The target is a lipocalin family protein from Kofleriaceae bacterium.

Target sequence: MSRLVRFAVAAALTPLALTAAACGDDPSPLLGVWQVTAHTANPAGCDAEGPAVAEPPFIKFIEGEFFGQEFVERVDCTSATMCDEGGNLFGELYTEDIPNGLRSSIYASSGDSTACVLSGSRADATIVNGVLRIEKRSYASGTLAGVTCEPETAEAMLATLPCVELEVTTGTKVD

Starting binder: MKKYRLEIPYPGRRFTFEFEASDDVERPEERKGAPQILSFLIPGFQIYIYKSDDSLYIDIYFPDGSIFTLLIK

This is the structural model for those sequences.
């Protein structure tokens, strides 16, 4: 009886351990080089895509980290093989999972409680049917009084901040 | 050591500050429970970086005395 119990317990634990080890972090499908097929910007708001604007011919998503905080960084490239090395902490750093992609979020405050400007940027990079789409929305308040002038205030209020610019980038994978 | 940069937005002119990060971390200050991990005193600028598990704070004191604070999540 003790031998049969030992075999049954060992078999049950082995599948759970293998499942846990096999569910490690998978590389993002965003990683690698993309040929830019369109880039638009609407600096008058977010209700529609704007006109075509100057674009890098290629972009690359690379893995990065800063003091243990891991991210995927978008960098610009002049060719499929000539890319910025990254490491720009004010760049597009993607950390949040969204459907079909990743999100980069930055929140900012400038000033103090008597004269505060709150701002934020949210970029969603998605792949649908092999097509990369990056929608970057920039948000900014006017000068506010009577608020806690901290970036968390911008995060909490993002839905009520004016959306002042929409940038859209599309691309196709370069193998 | 990895190389990093801050492309600091300053009215009328953009500044880029490049640095290398190492295990040499200053820890006297906190921001909302996030310890300060780096500080820089550049002529006209004071820059403080604080990190917790899921948040990166960057405080920039500009030459005109204004303060700009970022939260990267």
């Amino acid at each position: 009886m003790s031998r049969l119990v030992r075999f049954a317990v060992a078999a049950a634990l082995t599948p759970l351990a293998l499942t846990a080890a096999a569910c490690g972090d998978d590389p993002s499908p965003l990683l690698g080089v993309w040929q830019v097929t369109a880039h638009t910007a609407n600096p008058a708001g977010c209700d529609a895509e704007g006109p075509a604007v100057a674009e890098p011919p290629f972009i690359k998503f690379i893995e990065g980290e800063f003091f243990g905080q891991e991210f995927v960084e978008r960098v610009d490239c002049t060719s499929a093989t000539m890319c910025d090395e990254g490491g720009n902490l004010f760049g597009e750093l993607y950390t949040e999972d969204i459907p079909n992609g990743l999100r980069s979020s930055i929140y900012a405050s400038s000033g103090d409680s008597t004269a505060c400007v709150l701002s934020g940027s949210r970029a969603d990079a998605t792949i649908v049917n092999g097509v990369l789409r990056i929608e970057k929305r920039s948000y900014a308040s006017g000068t506010l009084a009577g608020v806690t002038c901290e970036p968390e205030t911008a995060e909490a209020m993002l839905a009520t901040l004016p959306c002042v610019e929409l940038e859209v980038t599309t691309g196709t994978k370069v193998d | 050591m990895k190389k990093y940069r801050l492309e600091i937005p300053y009215p009328g002119r953009r500044f880029t500050f490049e640095f290398e990060a190492s295990d040499d971390v200053e820890r006297p200050e906190e921001r909302k429970g996030a310890p300060q991990i780096l500080s820089f005193l550049i002529p006209g600028f004071q820059i403080y970086i604080y990190k917790s598990d899921d948040s990166l704070y960057i405080d920039i004191y500009f030459p005109d005395g204004s303060i700009f604070t970022l939260l990267i999540k």

All structures and binding outcomes here are computational predictions, and none has been measured.

Q: The starting design is our first reference. Its Y4, on the first strand, packs against target F66 and G87 and hydrogen-bonds to the backbone of E65. What does Y to H at position 4 do?

A: The modelled interaction gets much weaker, and no reliable pose emerges. Histidine is probably too small and polar to cover this patch, so Y4 stays.

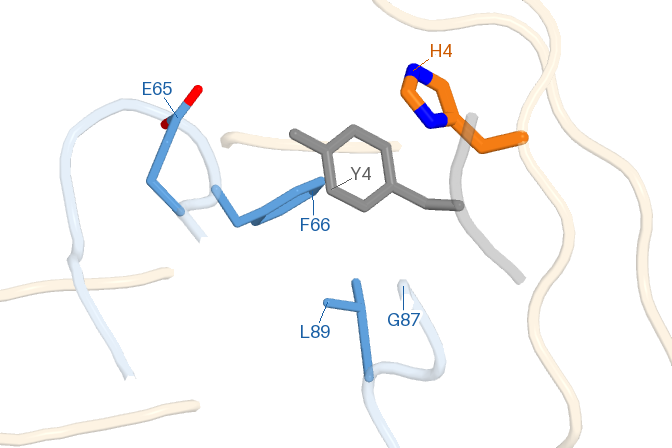
Y to H at position 4, overlaid on the reference pose near target E65, F66, G87 and L89, with the old side chain gray, the new one orange and target residues blue. Here and below, any dashes link polar atoms that lie close in one sampled model; the description keeps to bonds found in a majority of the models.

Q: The binder's C-terminal K73 forms a salt bridge with target E155 and a backbone hydrogen bond to T95. How does K to R at position 73 fare?

A: This variant strengthens the modelled interaction and becomes the reference. Arginine keeps the same partners, although binder I72 loses contact with target I106. Its broad guanidinium group may pair better with the glutamate.

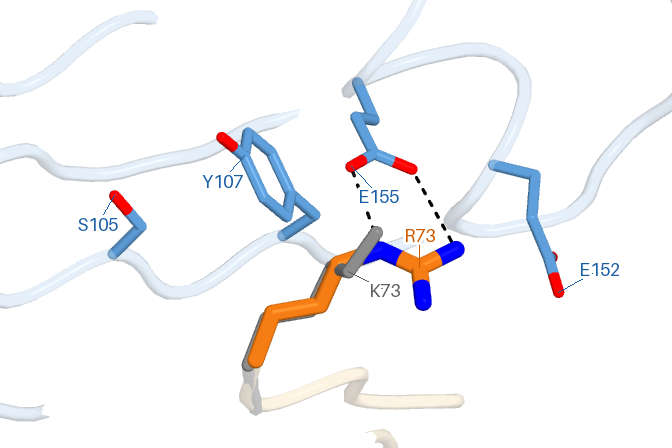
K to R at position 73, with target S105, Y107, E152 and E155.

Q: On the binder's sixth strand, L70 rests against target F90 and I106. What follows from L to V at position 70?

A: The modelled interaction gets stronger, and the edit is carried forward. Valine touches both residues, and binder I72 regains I106. A compact, beta-branched side chain suits a strand and may help this one settle against the target.

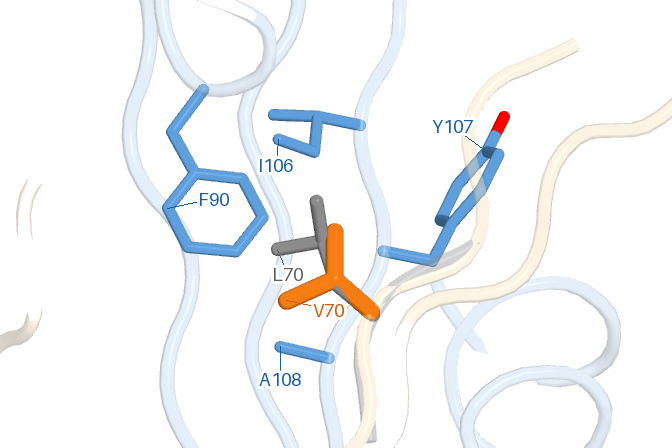
L to V at position 70, with the old binder overlaid on the new pose near target F90, I106, Y107 and A108.

Q: Binder R5 makes a salt bridge with target D84, hydrogen-bonds to the G86 backbone, touches N88 and pairs backbone to backbone with G87 and L89. What about R to Y at position 5?

A: A weaker modelled interaction leaves R5 in place. Tyrosine preserves the backbone pairing and lies against G87 and N88, but the bonds to D84 and G86 disappear. Ring packing apparently cannot replace them.

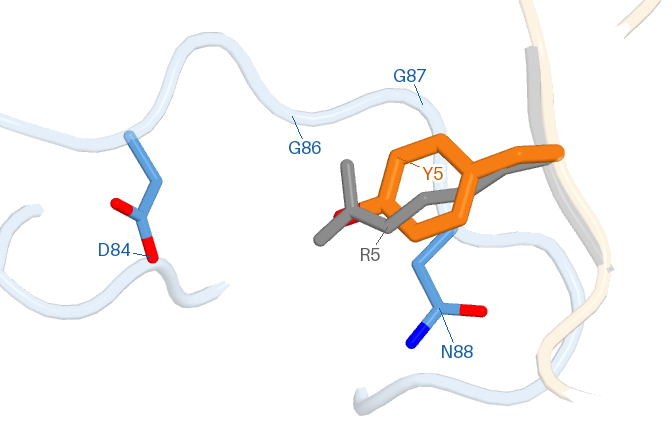
R to Y at position 5, with target D84, G86, G87 and N88.

Q: Next along that strand, binder L6 sits against target L89 and F90. What happens with L to H at position 6?

A: The modelled interaction weakens sharply, with no dependable pose, and the reference keeps L6. Burying a polar ring against two greasy side chains is the likely cost.

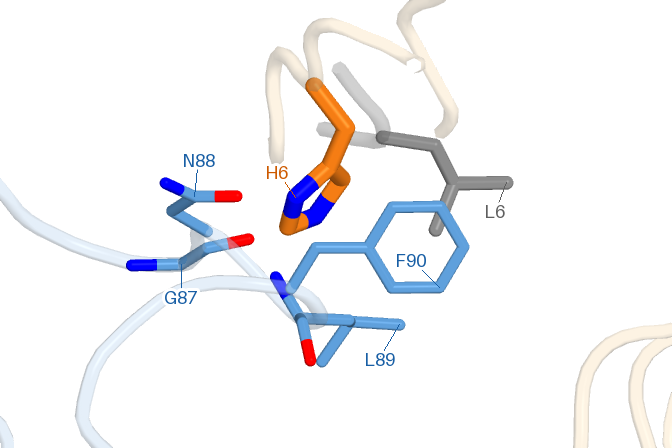
L to H at position 6, overlaid on the reference pose near target G87, N88, L89 and F90.

Q: A21, in a binder loop, touches target F67. What does A to L at position 21 bring?

A: The modelled interaction gets weaker, so the edit is dropped. Leucine only grazes F66, the pose shifts, and binder K32 loses its salt bridge to target E150. Despite new contacts elsewhere, leucine's branched shape may fit awkwardly here.

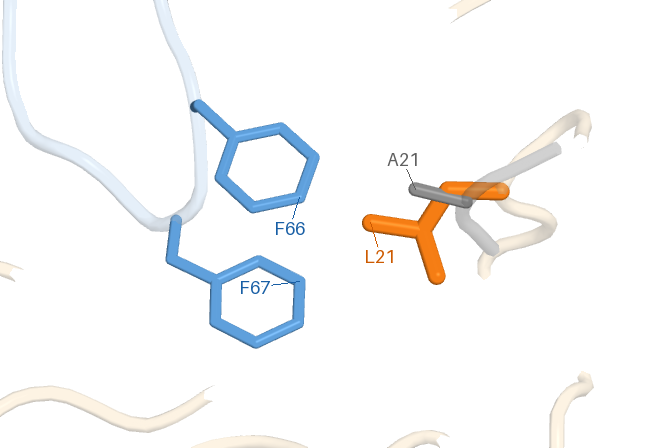
A to L at position 21, with target F66 and F67.

Q: The binder's N-terminal M1 has no consistent contact with the target. Does M to Y at position 1 matter?

A: It weakens the modelled interaction and is set aside. Tyrosine finds no stable partner either, while binder L38 loses target F66. The contacts offer no clear explanation.

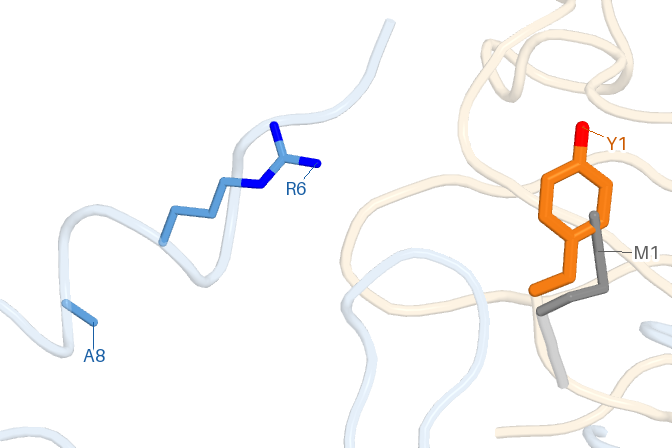
M to Y at position 1, with target R6 and A8.

Q: On the first strand, binder E7 lies against target N88 and hydrogen-bonds to it. How does E to G at position 7 turn out?

A: The modelled interaction is about the same, and the reference stands. Glycine gives up N88 and merely brushes F90, suggesting that this hydrogen bond contributes little.

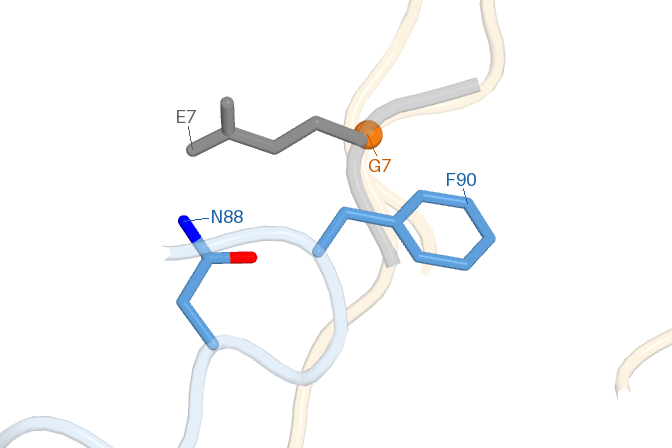
E to G at position 7, with target N88 and F90.

Q: Returning to binder M1 and its lack of a regular partner, what comes of M to W at position 1?

A: The modelled interaction is far weaker, and the variant has no trustworthy pose. M1 stays. Both aromatic replacements do harm, perhaps through their bulk, though the contacts do not show how.

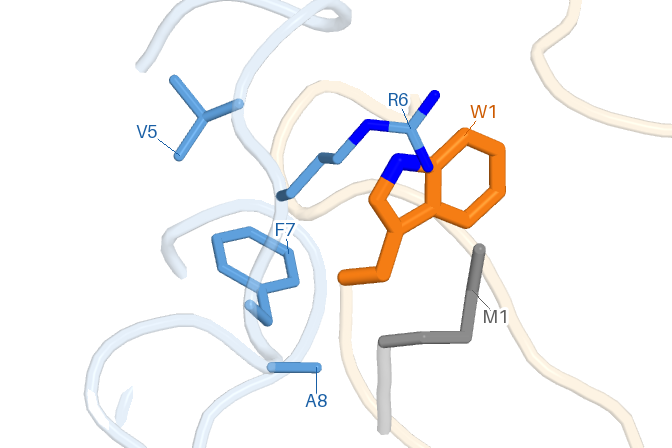
M to W at position 1, overlaid on the reference pose near target V5, R6, F7 and A8.

Q: K3, just before the binder's first strand, skims target G86 and G87. What is the effect of K to R at position 3?

A: Little changes in the modelled interaction, and K3 remains. Arginine makes the same glancing contact, so either positive side chain seems acceptable at this peripheral spot.

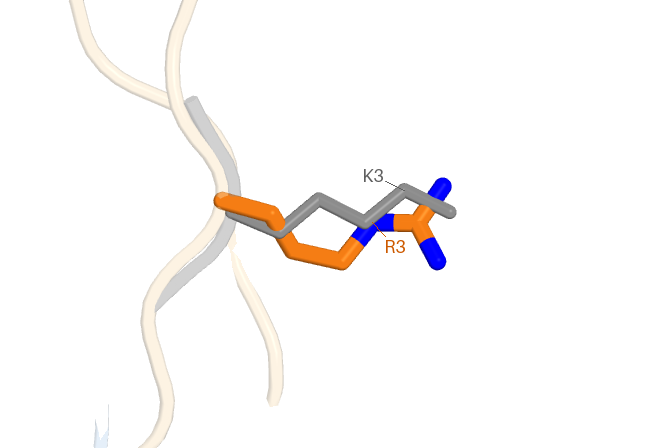
K to R at position 3, with no target residue close enough to draw.

Q: Binder Y4 still covers target F66 and G87 and bonds to the E65 backbone. What does A in its place do, that is, Y to A at position 4?

A: The modelled interaction becomes much weaker, leaving no convincing pose, and the edit is discarded. A methyl group presumably leaves bare the surface that the ring covered.

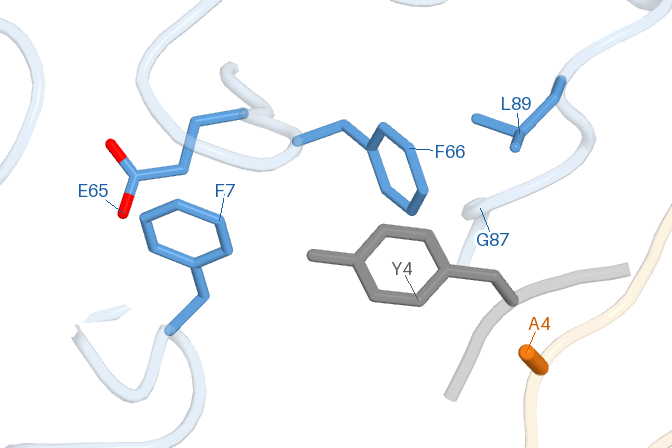
Y to A at position 4, overlaid on the reference pose near target F7, E65, F66, G87 and L89.

Q: Binder E7 has target N88 as its partner. How about E to D at position 7?

A: The modelled interaction holds roughly level, so E7 is retained. The shorter aspartate still hydrogen-bonds to N88 but no longer packs against it. Together with the glycine variant, this points to a tolerant position.

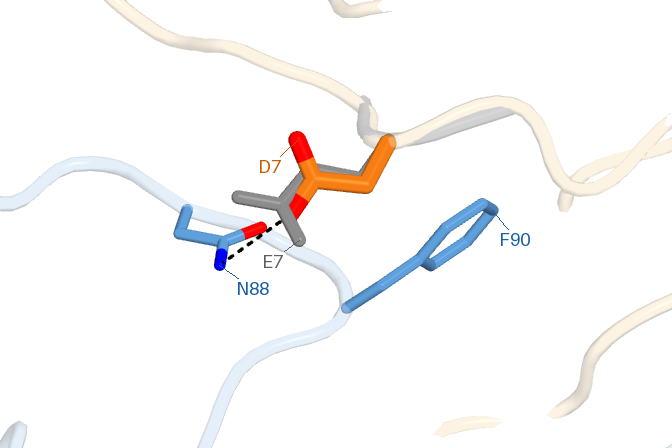
E to D at position 7, with target N88 and F90.

Q: With binder Y4 contacting target E65, F66 and G87, where does Y to W at position 4 lead?

A: The modelled interaction gets stronger, making this variant the new reference. Tryptophan loses the hydrogen bond but packs against E65, F66 and G87 and reaches F71 and L89 too. Taken with histidine and alanine, this suggests that broad hydrophobic coverage matters more here than the bond.

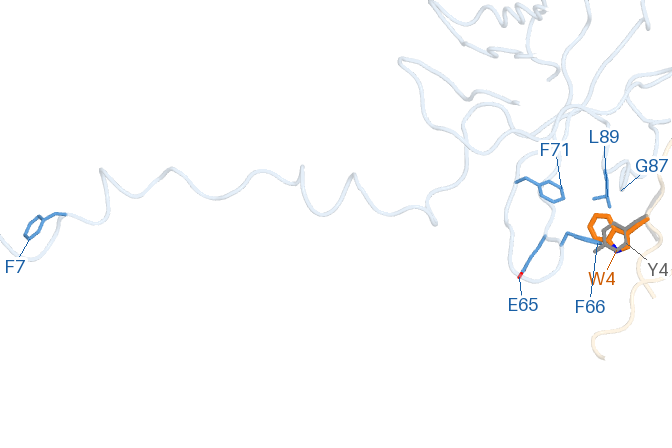
Y to W at position 4, with target F7, E65, F66, F71, G87 and L89.

Q: The binder's loop residue A21 still rests on target F67. What results from A to E at position 21?

A: The modelled interaction is essentially unchanged, and A21 stays. Glutamate packs against F66 and hydrogen-bonds to the F67 backbone, but salt bridges from binder R31 to target E152 and binder K32 to target E150 vanish. Gains and losses may cancel, and size alone evidently does not explain the leucine result.

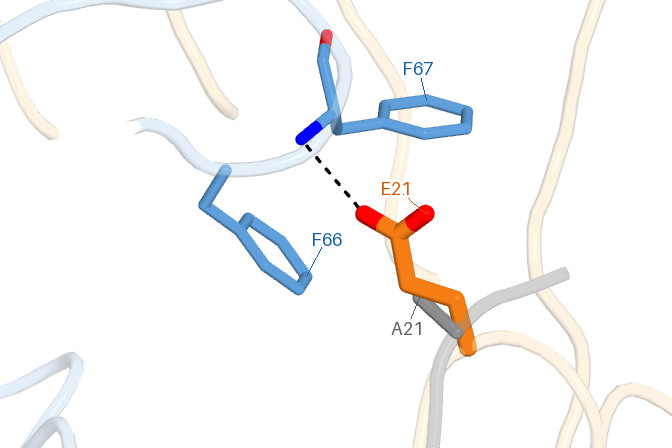
A to E at position 21, with target F66 and F67.

Q: On the sixth strand, binder F68 packs against target A108. What happens with F to K at position 68?

A: The result is a weaker modelled interaction, and F68 is kept. Lysine makes only faint contact with A108, S109 and S110, and the same R31 and K32 salt bridges are lost. A flexible, charged chain probably covers this small nonpolar patch less well than a ring.

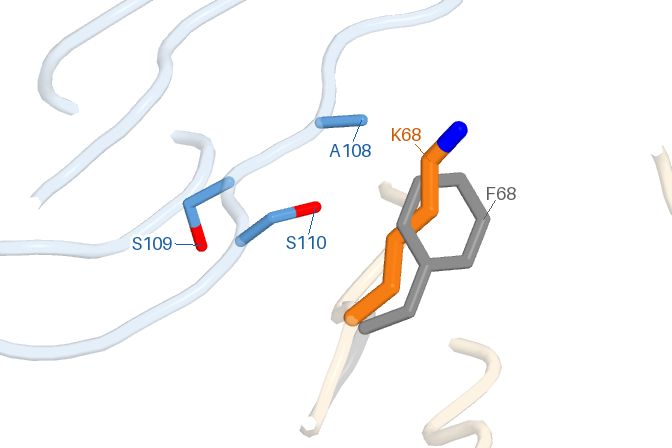
F to K at position 68, with target A108, S109 and S110.

The best design overall combines Y to W at position 4, L to V at position 70 and K to R at position 73. Its modelled interaction is far stronger than the starting design's, and its interface is predicted with confidence.

Final binder: MKKWRLEIPYPGRRFTFEFEASDDVERPEERKGAPQILSFLIPGFQIYIYKSDDSLYIDIYFPDGSIFTVLIR

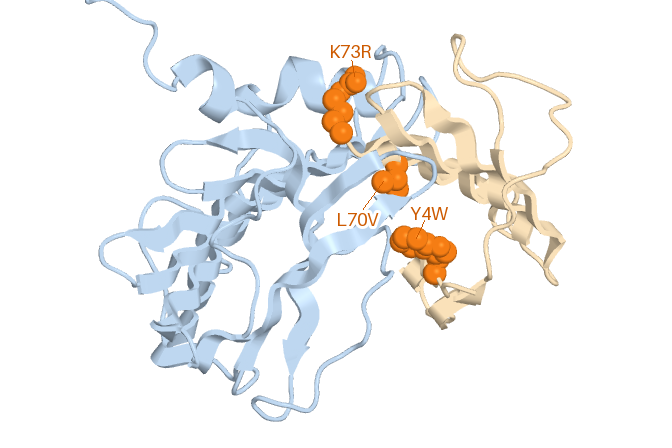
The final complex, with the target pale blue, the binder pale orange and side chains that differ from the start as orange spheres.

The predictions favor a binder that covers the target's hydrophobic F66, F67, L89 and F90 and pairs with its backbone on both sides, through binder position 5 and through positions 67, 69 and 71. Position 4 does best with a large aromatic ring, position 6 with a nonpolar side chain, position 68 with phenylalanine and position 70 with compact valine. Untested binder residues, including F19, L38, I58 and I60, add further hydrophobic packing.

Around that patch, the predictions favor positive charges facing the target's acids: arginine at 5 for D84 and at 73 for E155, with binder R31 and K32 also meeting target E152 and E150. Positions 3 and 7 tolerate the edits tried. The choices to avoid in these models are histidine or alanine at 4, histidine at 6, tyrosine at 5, leucine at 21, lysine at 68 and bulky aromatics at 1.